# Designing an antibody Fv against a polymer-forming cytoskeletal protein

Target, a polymer-forming cytoskeletal protein from a Pseudomonadota bacterium (possibly a single domain): MIDRPCVIGSDVTIRGTLGGDEDLEVQGRIEGSVAISRHLVVAPSGALEAELDVANITINGSVRGNTRASGLAIIGAGAQVLGDIEAPRVVIEDGARFKGRIEMDFDLPANVEG

Starting Fv: VH: EVQLVQSGPELKKPGASVKVSCKASGYTFTSYDLNWVRQAPGQGLEWMGWIQVIRSKLTYADDFKGRFVFSLDTSVSTAYLQISSLKAEDTAVYYCERQPGHANWGQGTLVTVSS VL: DIQVTQSPSSLSASVGDRVTITCITSTDKFSLLNWYQQKPGKVPKLLISGATRLQPGVPSRFSGSGSGTDFTLTISSLQPEDVATYYCLQYTLDVDTFGQGTKVEIK

Here is the predicted structure of the unmutated complex.
């Protein structure tokens, strides 16, 4: 059983496209795009200048660019986010700094409301 | 279709107050924020600040801290700009516009301050 | 504080000319740079977001370039309908700052 995410360490910079089917935690820097079919965590030290296409995301660091999540997007209390977020559910914690569009009303699987 | 419909033009004397409304339709009001932008006659665009509707928070540009007050009423999907102690230099067109991207603008409200 | 210097303040060009408008920002901090067109008597229209992203419905003769503190809007072949004032905007978490505008006219 794998219970550890793939971790991009704080001294690493990736320029380009990152894709995969793993949970990913970013402590370092990514410039470009990220397409992950699972969970993305941007650690407090993490800095993304990227277009994001993920299942779920938790942002505790910095993101500049647009985020599309098929599930839950959490903008944490220490986060700085500049750009648009499209996700069926968005949580903005007290203290988060966010400027951009939030779009929550797009194609969702049918399920129990409420 | 997204629409931001502002209240009509106002003619005021110095020292009076004015309240400009901006009624939103065609989208979920609480999913977007709003900016206020001023354009004096023959001049450029000047950002006044924003209403973070999503977070119920108001932010003013430095030059607009004081006599300028933003407010909103989510039950009627309407944002307001109130200007007190009007001065001649407050004569301008006042726009509301939907964040993000500043892509959807109200038609503007001309406020004229004249003795 | 944040300053955005746009140049030139006005220009006059012929139909078909290449037009270049420059926007220089006082800081390269966490921000995005947008370009707007305002035709006489109209509300401003977003042309380019994030320095380079052309908006839907905007003609391909418009393009944006630049990064950091130096940004350029280019009209590759000026058309009569492009007569307008153009603004750049530095868009930060705390403040938006417009350039002073560039008025574009046809000779």
């Amino acid at each position: 059983m794998i219970d550890r995410p793939c971790v991009i360490g704080s001294d690493v910079t990736i320029r380009g496209t990152l894709g995969g089917d793993e949970d990913l935690e970013v402590q370092g820097r990514i410039e470009g795009s990220v397409a992950i079919s699972r969970h993305l965590v941007v650690a407090p030290s993490g800095a993304l200048e990227a277009e994001l296409d993920v299942a779920n995301i938790t942002i505790n660091g910095s993101v500049r660019g647009n985020t599309r999540a098929s599930g839950l997007a959490i903008i944490g209390a220490g986060a700085q986010v500049l750009g648009d977020i499209e996700a069926p559910r968005v949580v903005i914690e007290d203290g988060a700094r966010f400027k951009g569009r939030i779009e929550m009303d797009f194609d969702l699987p049918a399920n129990v409301e409420g | 279709e997204v629409q931001l419909v502002q209240s009509g033009p106002e003619l005021k004397k110095p020292g009076a107050s004015v309240k400009v409304s901006c009624k939103a339709s065609g989208y979920t009001f609480t999913s977007y924020d709003l900016n206020w932008v001023r354009q004096a006659p023959g001049q450029g665009l000047e950002w006044m600040g924003w209403i973070q509707v999503i977070r119920s928070k108001l932010t003013y540009a430095d030059d607009f801290k004081g006599r300028f007050v933003f407010s909103l009423d989510t039950s009627v999907s309407t944002a307001y700009l109130q200007i007190s102690s009007l001065k001649a230099e407050d004569t301008a067109v006042y726009y509301c516009e939907r964040q993000p991207g500043h892509a959807n603008w109200g038609q503007g409200t001309l406020v004229t301050v004249s003795s | 504080d944040i300053q955005v210097t746009q140049s030139p303040s006005s220009l006059s060009a012929s139909v078909g000319d290449r037009v270049t408008i420059t926007c220089i920002t006082s800081t390269d901090k966490f921000s995005l740079l947008n370009w707007y067109q305002q035709k006489p008597g109209k509300v401003p229209k977003l042309l380019i977001s994030g320095a380079t992203r052309l908006q839907p419905g905007v003609p391909s003769r418009f393009s944006g370039s630049g990064s950091g503190t130096d940004f350029t809007l280019t009209i590759s072949s000026l058309q009569p309908e492009d007569v307008a004032t153009y603004y750049c905007l530095q868009y930060t978490l705390d403040v938006d700052t417009f350039g002073q505008g560039t008025k574009v006219e046809i000779k």

The site is mostly β-strand. It mixes hydrophobic target residues such as Val63, Leu82 and Phe98 with the basic Arg64, Arg97, Lys99 and Arg101 and the acidic Asp84, Glu86 and Glu103. In the starting design, VL covers the area around Arg64 and Leu82 and forms salt bridges to Arg97 and Lys99, while VH lies along the stretch from Ala96 to Glu103.

All structures and binding outcomes here are computed, and none has been measured. Binder residues are marked VH or VL, unmarked residues belong to the target, and numbering is sequential along each chain. A script chooses the substitutions and applies them to the best design so far.

## 1. VH R55K + VL L32I + VL T92S

Following VH R55K + VL L32I + VL T92S, predicted binding to the target is reduced. In the starting design, VH Arg55 hydrogen-bonds to the Ala96 backbone, VL Leu32 rests against Arg64 and Leu82, and the backbone of VL Thr92 bonds to Lys99. Although each substitution is conservative, the mutant cannot be placed reliably on the target, so the loss cannot be traced to a particular contact. The starting design is kept.

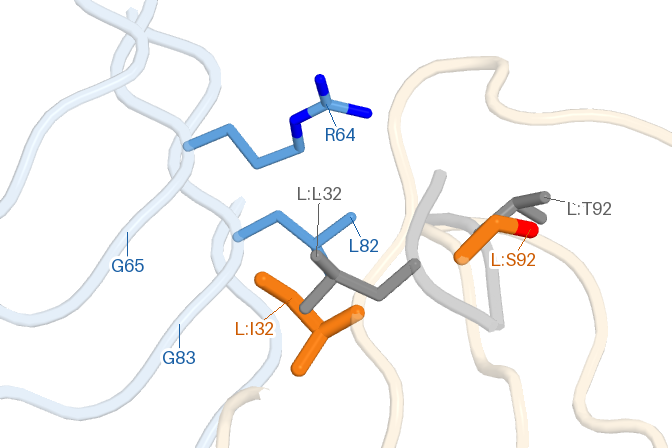
VL L32I + VL T92S near Arg64, Gly65, Leu82 and Gly83, with old side chains in gray, new ones in orange and target residues in blue. Here and below, any dashes link polar atoms that lie close in one sampled model; only those that persist from model to model count as bonds in the text.

## 2. VH S31K + VH G101L + VL Y91E

This mutant, set against the starting design, is predicted to be a stronger binder. VH Ser31 only grazes Ile102 and Met104, whereas the longer, positive VH Lys31 forms a salt bridge with Glu103. VH Leu101 just reaches Asp84, where the glycine had no stable contact. VL Glu91 gives up the tyrosine's contact with Leu82 but stays against Lys99, whose charge may suit it. VL Phe30 also picks up Val81.

Better charge pairing is a plausible reason for the gain, but no single substitution can be credited. All three are carried forward.

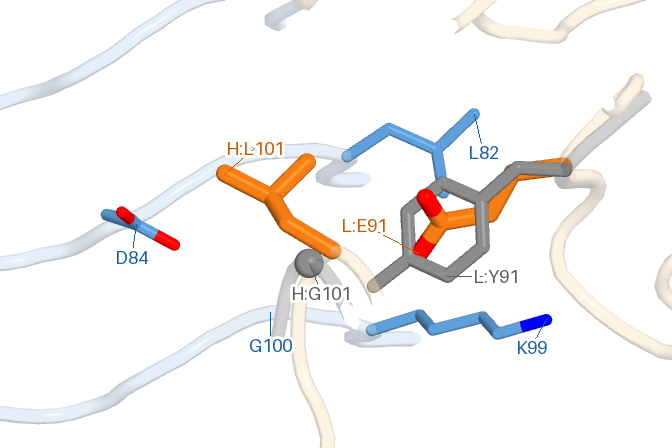
VL Y91E + VH G101L with Leu82, Asp84, Lys99 and Gly100.

## 3. VL S31A

Consider VL S31A: relative to the best design so far, its computed affinity is lowered. This CDR-L1 position bonds to Arg64 through its backbone, and alanine keeps that bond. The binder shifts on the target and VL Arg53 comes against Asn66, but these contacts do not explain the loss. VL Ser31 stays.

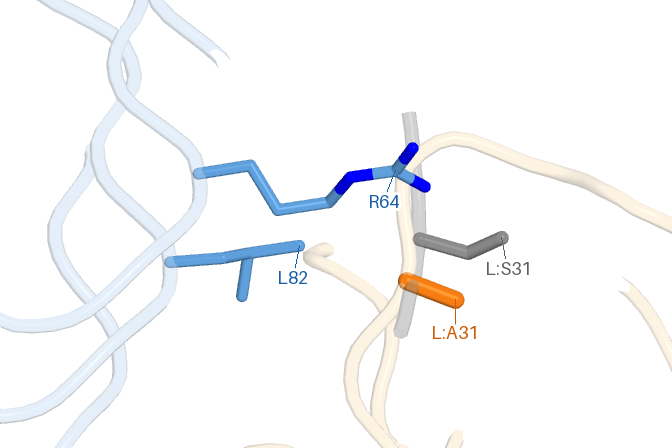
VL S31A beside Arg64 and Leu82.

## 4. VL S31I

VL S31I is predicted to make little difference to binding. The backbone bond to Arg64 again survives a shift in the binder's position, and VH Gln52 gains a hydrogen bond to the Phe98 backbone. Since isoleucine is tolerated, loss of the serine hydroxyl alone seems unlikely to explain the alanine result. The substitution is not adopted.

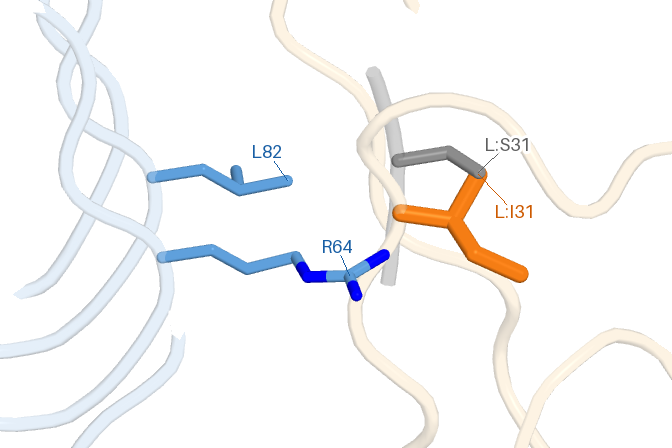
VL S31I beside Arg64 and Leu82.

## 5. VH P100S

The VH P100S mutant shows improved binding in the prediction. In CDR-H3, VH Pro100 lies against Gly100 and Arg101, and the serine replaces that packing with a hydrogen bond from its backbone to Arg101. Proline has no amide hydrogen and restricts the main chain, so removing it may free the loop to bond with this target strand. Elsewhere, VH Lys31 gains contact with Met104, and VL Thr92 loses its backbone bond to Lys99. The serine is carried forward.

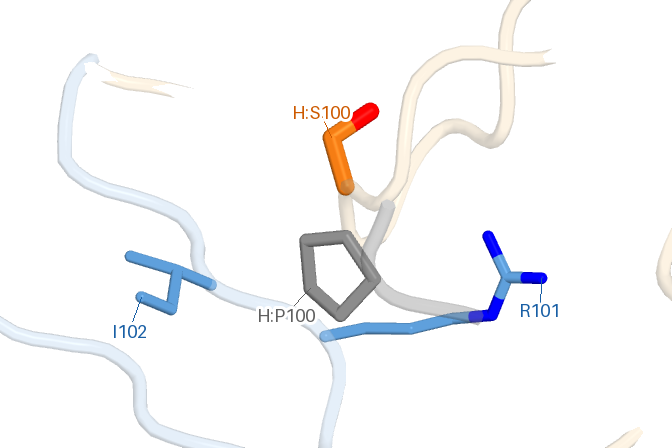
VH P100S with Arg101 and Ile102, the previous binder superimposed on the new pose.

## 6. VL L32W

VL L32W is expected to make the Fv a tighter binder than the best design so far. VL Leu32 touches only Arg64 and Leu82. Tryptophan keeps both and extends over Gly65, Asn66 and Gly83, while VL Arg53 gains a salt bridge with Glu86. Glycines leave the target's backbone uncovered, and a broad, flat indole probably fits such a surface better than leucine can. The tryptophan is carried forward.

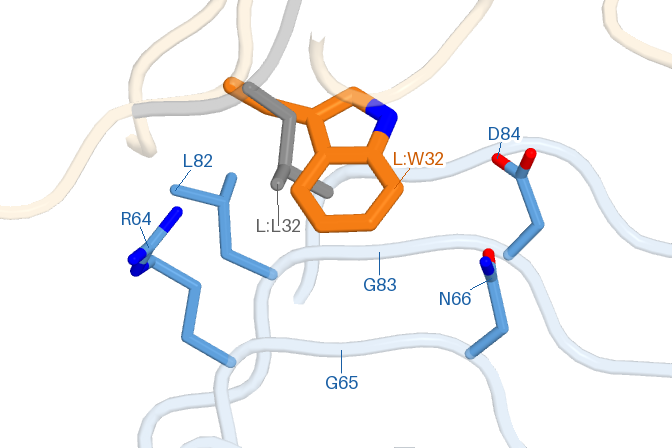
VL L32W with Arg64, Gly65, Asn66, Leu82, Gly83 and Asp84.

## 7. VL D94G

Following VL D94G, modelled binding is essentially unaltered. VL Asp94 in CDR-L3 forms a salt bridge with Arg97, and glycine leaves no lasting contact in its place. The bridge therefore seems to contribute little overall, as can happen when pairing two charges barely repays the cost of taking them from water. The best design so far keeps VL Asp94.

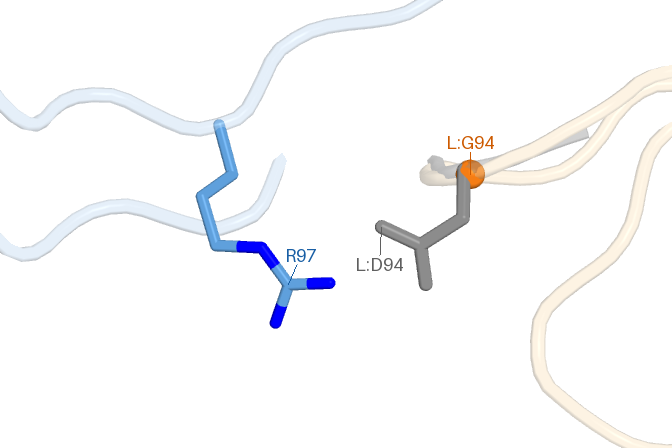
VL D94G beside Arg97.

## 8. VL W32S

The VL W32S mutant, set against the best design so far, is a weaker binder in the prediction. Serine retains only the contact with Leu82, giving up Arg64, Gly65, Asn66 and Gly83. Both leucine and serine fare worse than tryptophan in single substitutions, which supports the inference that broad coverage of this patch matters. VL Trp32 stays.

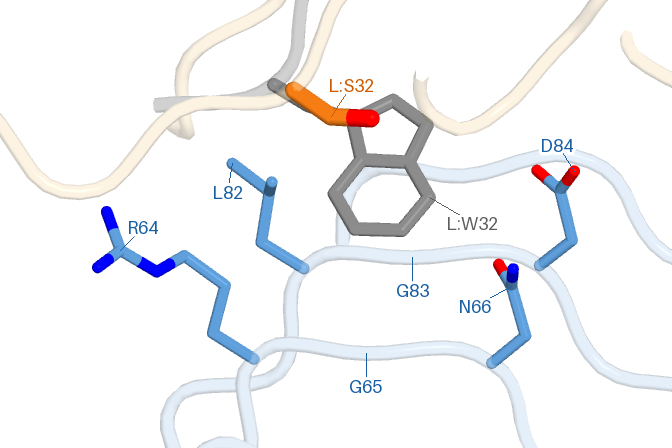
VL W32S with Arg64, Gly65, Asn66, Leu82, Gly83 and Asp84.

## 9. VH Q99M

With VH Q99M, predicted affinity is raised relative to the best design so far. VH Gln99 at this stage hydrogen-bonds to the Gly100 backbone and lies against Gly100 and Arg101. Methionine keeps only the Arg101 contact. Around it, VH Trp50 gains Phe98 and VH Ile54 gains Ile102, while VL Phe30 loses Val81 and VL Arg53 loses a salt bridge with Asp84.

A flexible nonpolar side chain may suit the aliphatic part of Arg101 and let VH settle against nearby hydrophobic residues, outweighing the lost polar bonds. The methionine is carried forward.

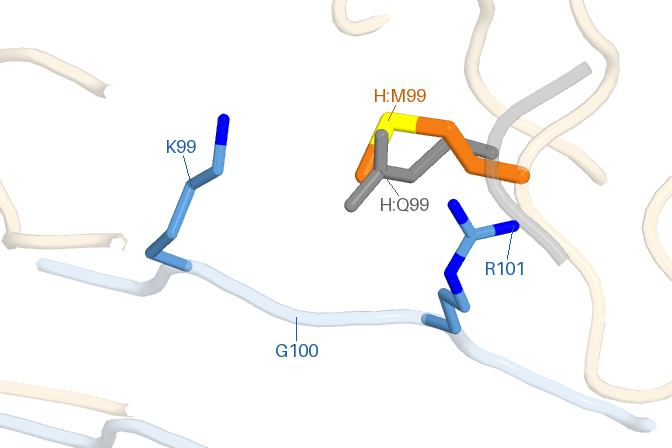
VH Q99M with Lys99, Gly100 and Arg101.

## 10. VH I54V + VH R55G

VH I54V + VH R55G leaves the Fv binding about as well as before, according to the model. VH Val54 loses Ile102 and only brushes Ile92. VH Gly55 gives up both the arginine's packing against Ile92 and its bond to the Ala96 backbone. VH Tyr32 also loses Glu103, and VH Trp50 loses Phe98.

New contacts may compensate: VH Met99 meets Lys99, VH Leu101 forms a main-chain hydrogen bond with the Ile102 backbone, and VL Thr92 regains its bond to Lys99. Neither substitution is kept.

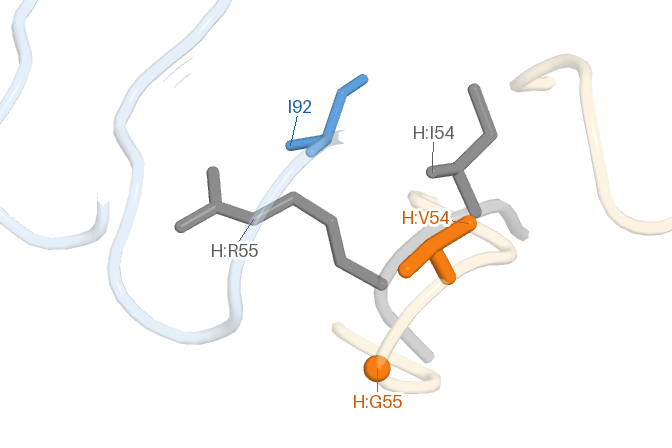
VH I54V + VH R55G near Ile92, the previous binder superimposed on the new pose.

## 11. VH S100T + VL E91H

The VH S100T + VL E91H mutant shows greatly reduced predicted binding. Locally, little changes: VH Thr100 keeps the backbone bond to Arg101, and VL His91 still lies against Lys99. The losses are elsewhere, in the packing of VH Tyr32 with Glu103, VH Trp50 with Phe98 and VH Ile54 with Ile102.

The β-branched threonine may disturb CDR-H3, or Lys99 may miss the neighbouring negative charge. This pair cannot separate those explanations, and both substitutions are discarded.

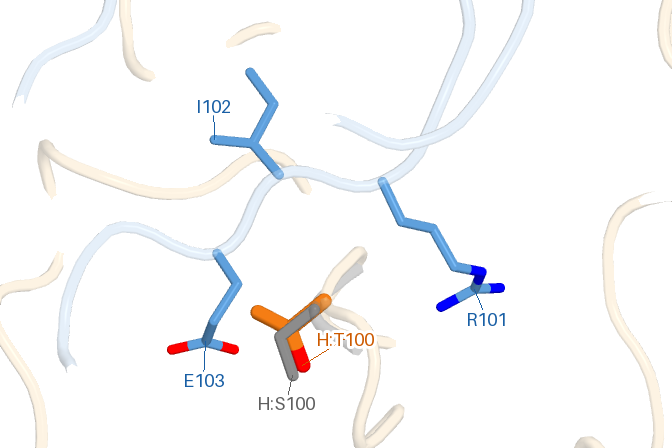
VH S100T with Arg101, Ile102 and Glu103.

## 12. VH Y32N + VL R53Q

VH Y32N + VL R53Q is predicted to make binding neither appreciably tighter nor looser. VH Tyr32 lies against Glu103 and hydrogen-bonds to it and to the Asp105 backbone, whereas the shorter asparagine bonds to the Ile102 backbone. VL Arg53 touches Asn66 and pairs with Glu86, but also sits near the positive Arg68. Glutamine bonds to Asn66 and removes both the attraction and the likely repulsion.

VH Met99 trades Arg101 for Lys99 and a main-chain bond to Ile102, while VH Trp50 loses Phe98 and VH Ile54 loses Ile102. Gains and losses appear to balance, and the pair is not adopted.

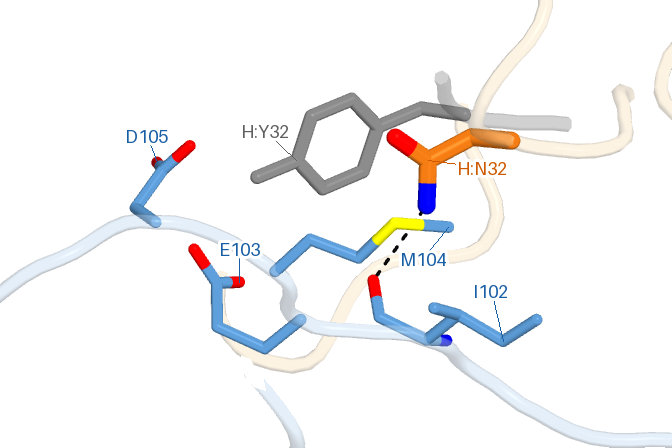
VH Y32N with Ile102, Glu103, Met104 and Asp105.

## 13. VH L101H + VL F30M

Following VH L101H + VL F30M, computed binding is about the same. VH Leu101 by now lies against Asp84, Glu86 and Glu103, with a backbone bond to Glu103. Histidine keeps only the interactions with Glu103. VL Met30 holds Gln80 and Leu82 but lacks the phenylalanine's reach to Val63 and Arg64, and VL Arg53 loses its bridge to Glu86. The retained contacts may be the more important ones at these positions. The best design so far is unchanged.

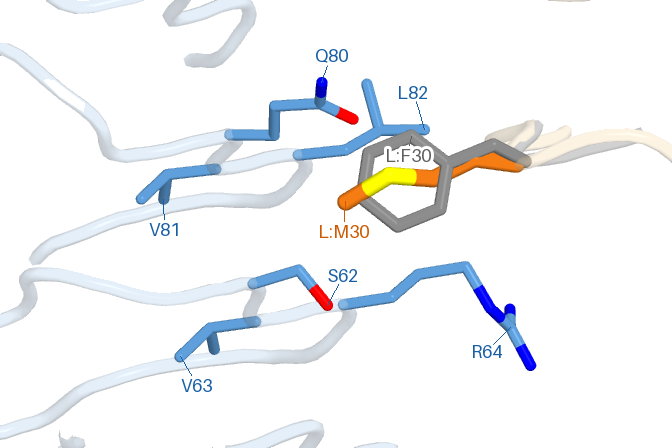
VL F30M with Val63, Arg64, Gln80 and Leu82.

## 14. VH L101P + VL F30I

This mutant, set against the best design so far, is predicted to be a far weaker binder. VH Pro101 loses the backbone bond to Glu103 and merely skims Asp84, while VL Ile30 keeps Arg64 and Leu82 but loses Val63 and Gln80. The binder shifts, with VH Tyr32 moving from Glu103 to Arg101 and VH Lys31 from Met104 to Glu103.

Proline cannot donate the backbone hydrogen bond available to leucine and histidine, which makes it a plausible cause. VL F30I may also contribute, since neither is tested alone. Both are discarded.

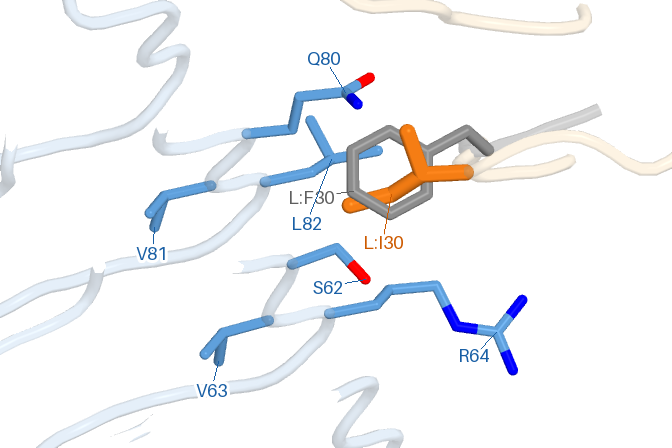
VL F30I with Val63, Arg64, Gln80 and Leu82.

## 15. VL T92S

Consider VL T92S alone: predicted affinity is neither clearly raised nor lowered. Threonine and serine both make only glancing contact with Leu82 and Lys99, so the methyl group seems dispensable. This hints that the other substitutions drive the loss in mutant 1, although the surrounding design has since changed. VL Thr92 stays.

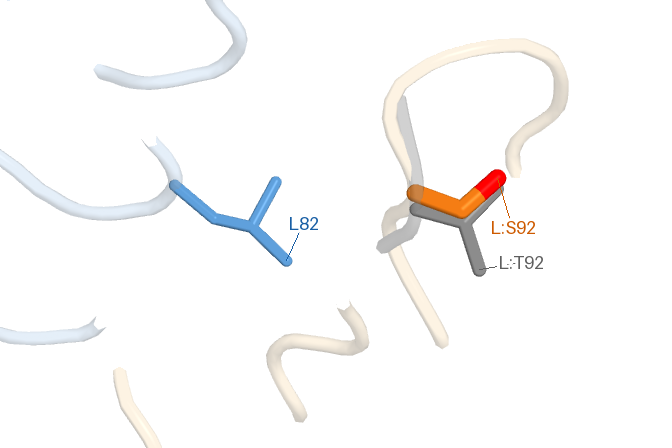
VL T92S beside Leu82.

## 16. VH A103S + VL S49T

VH A103S + VL S49T makes the Fv bind better in the prediction. VH Ala103 scarcely reaches Arg101, and the serine has no consistent target contact. In the framework, VL Thr49 keeps the serine's hydrogen bond to Asp84. The gains appear at other positions, as VH Leu101 meets Arg101 and VL Trp32 meets Asp84. The effect is probably indirect, through the positioning of those residues, and cannot be assigned to either substitution. Both are carried forward.

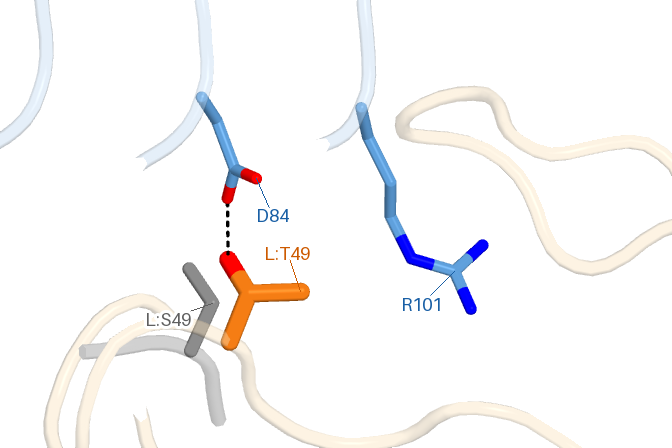
VL S49T with Asp84 and Arg101.

## The resulting design

Mutant 16 is the best design overall and is predicted to bind far better than the start, with a confidently modelled interface. It carries VH S31K + Q99M + P100S + G101L + A103S and VL L32W + S49T + Y91E.

Final Fv: VH: EVQLVQSGPELKKPGASVKVSCKASGYTFTKYDLNWVRQAPGQGLEWMGWIQVIRSKLTYADDFKGRFVFSLDTSVSTAYLQISSLKAEDTAVYYCERMSLHSNWGQGTLVTVSS VL: DIQVTQSPSSLSASVGDRVTITCITSTDKFSWLNWYQQKPGKVPKLLITGATRLQPGVPSRFSGSGSGTDFTLTISSLQPEDVATYYCLQETLDVDTFGQGTKVEIK

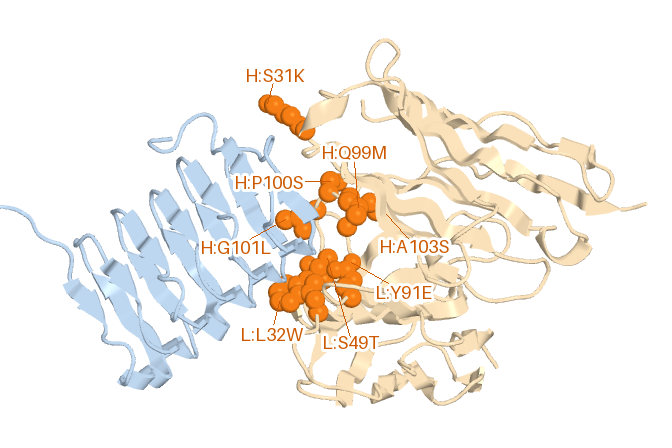
The whole final complex, with the target in pale blue, the binder in pale orange and side chains that differ from the start as orange spheres.

## What this target wants from a binder

On VL, the predictions favor a large, flat aromatic at position 32, covering Gly65, Gly83 and their neighbours. Hydrophobic VL Phe30 and VL Leu93 extend the packing toward Gln80 and Phe98. The favored design also places acidic VL Glu91 and VL Asp96 by Lys99, and a hydroxyl at VL 49 by Asp84, though their separate contributions are untested.

On VH, the predictions favor methionine over glutamine at position 99, and a CDR-H3 backbone free to hydrogen-bond at positions 100 and 101. Arg101 is a focus of the modelled interface, held by nonpolar VH Met99, VH Leu101 and VL Leu46 and by polar contacts from VH Glu97, VH Ser100 and VL Tyr36. Basic VH Lys31 complements the acidic end of the site at Asp105.

The predictions argue against serine at VL 32, alanine at VL 31, proline at VH 100 and the combination VH R55K + VL L32I + VL T92S. They most strongly disfavor VH S100T + VL E91H and VH L101P + VL F30I. They tolerate losing the salt bridge at VL 94 and, where other contacts form, shortening the side chains at VH 32, 54 and 55 and VL 53.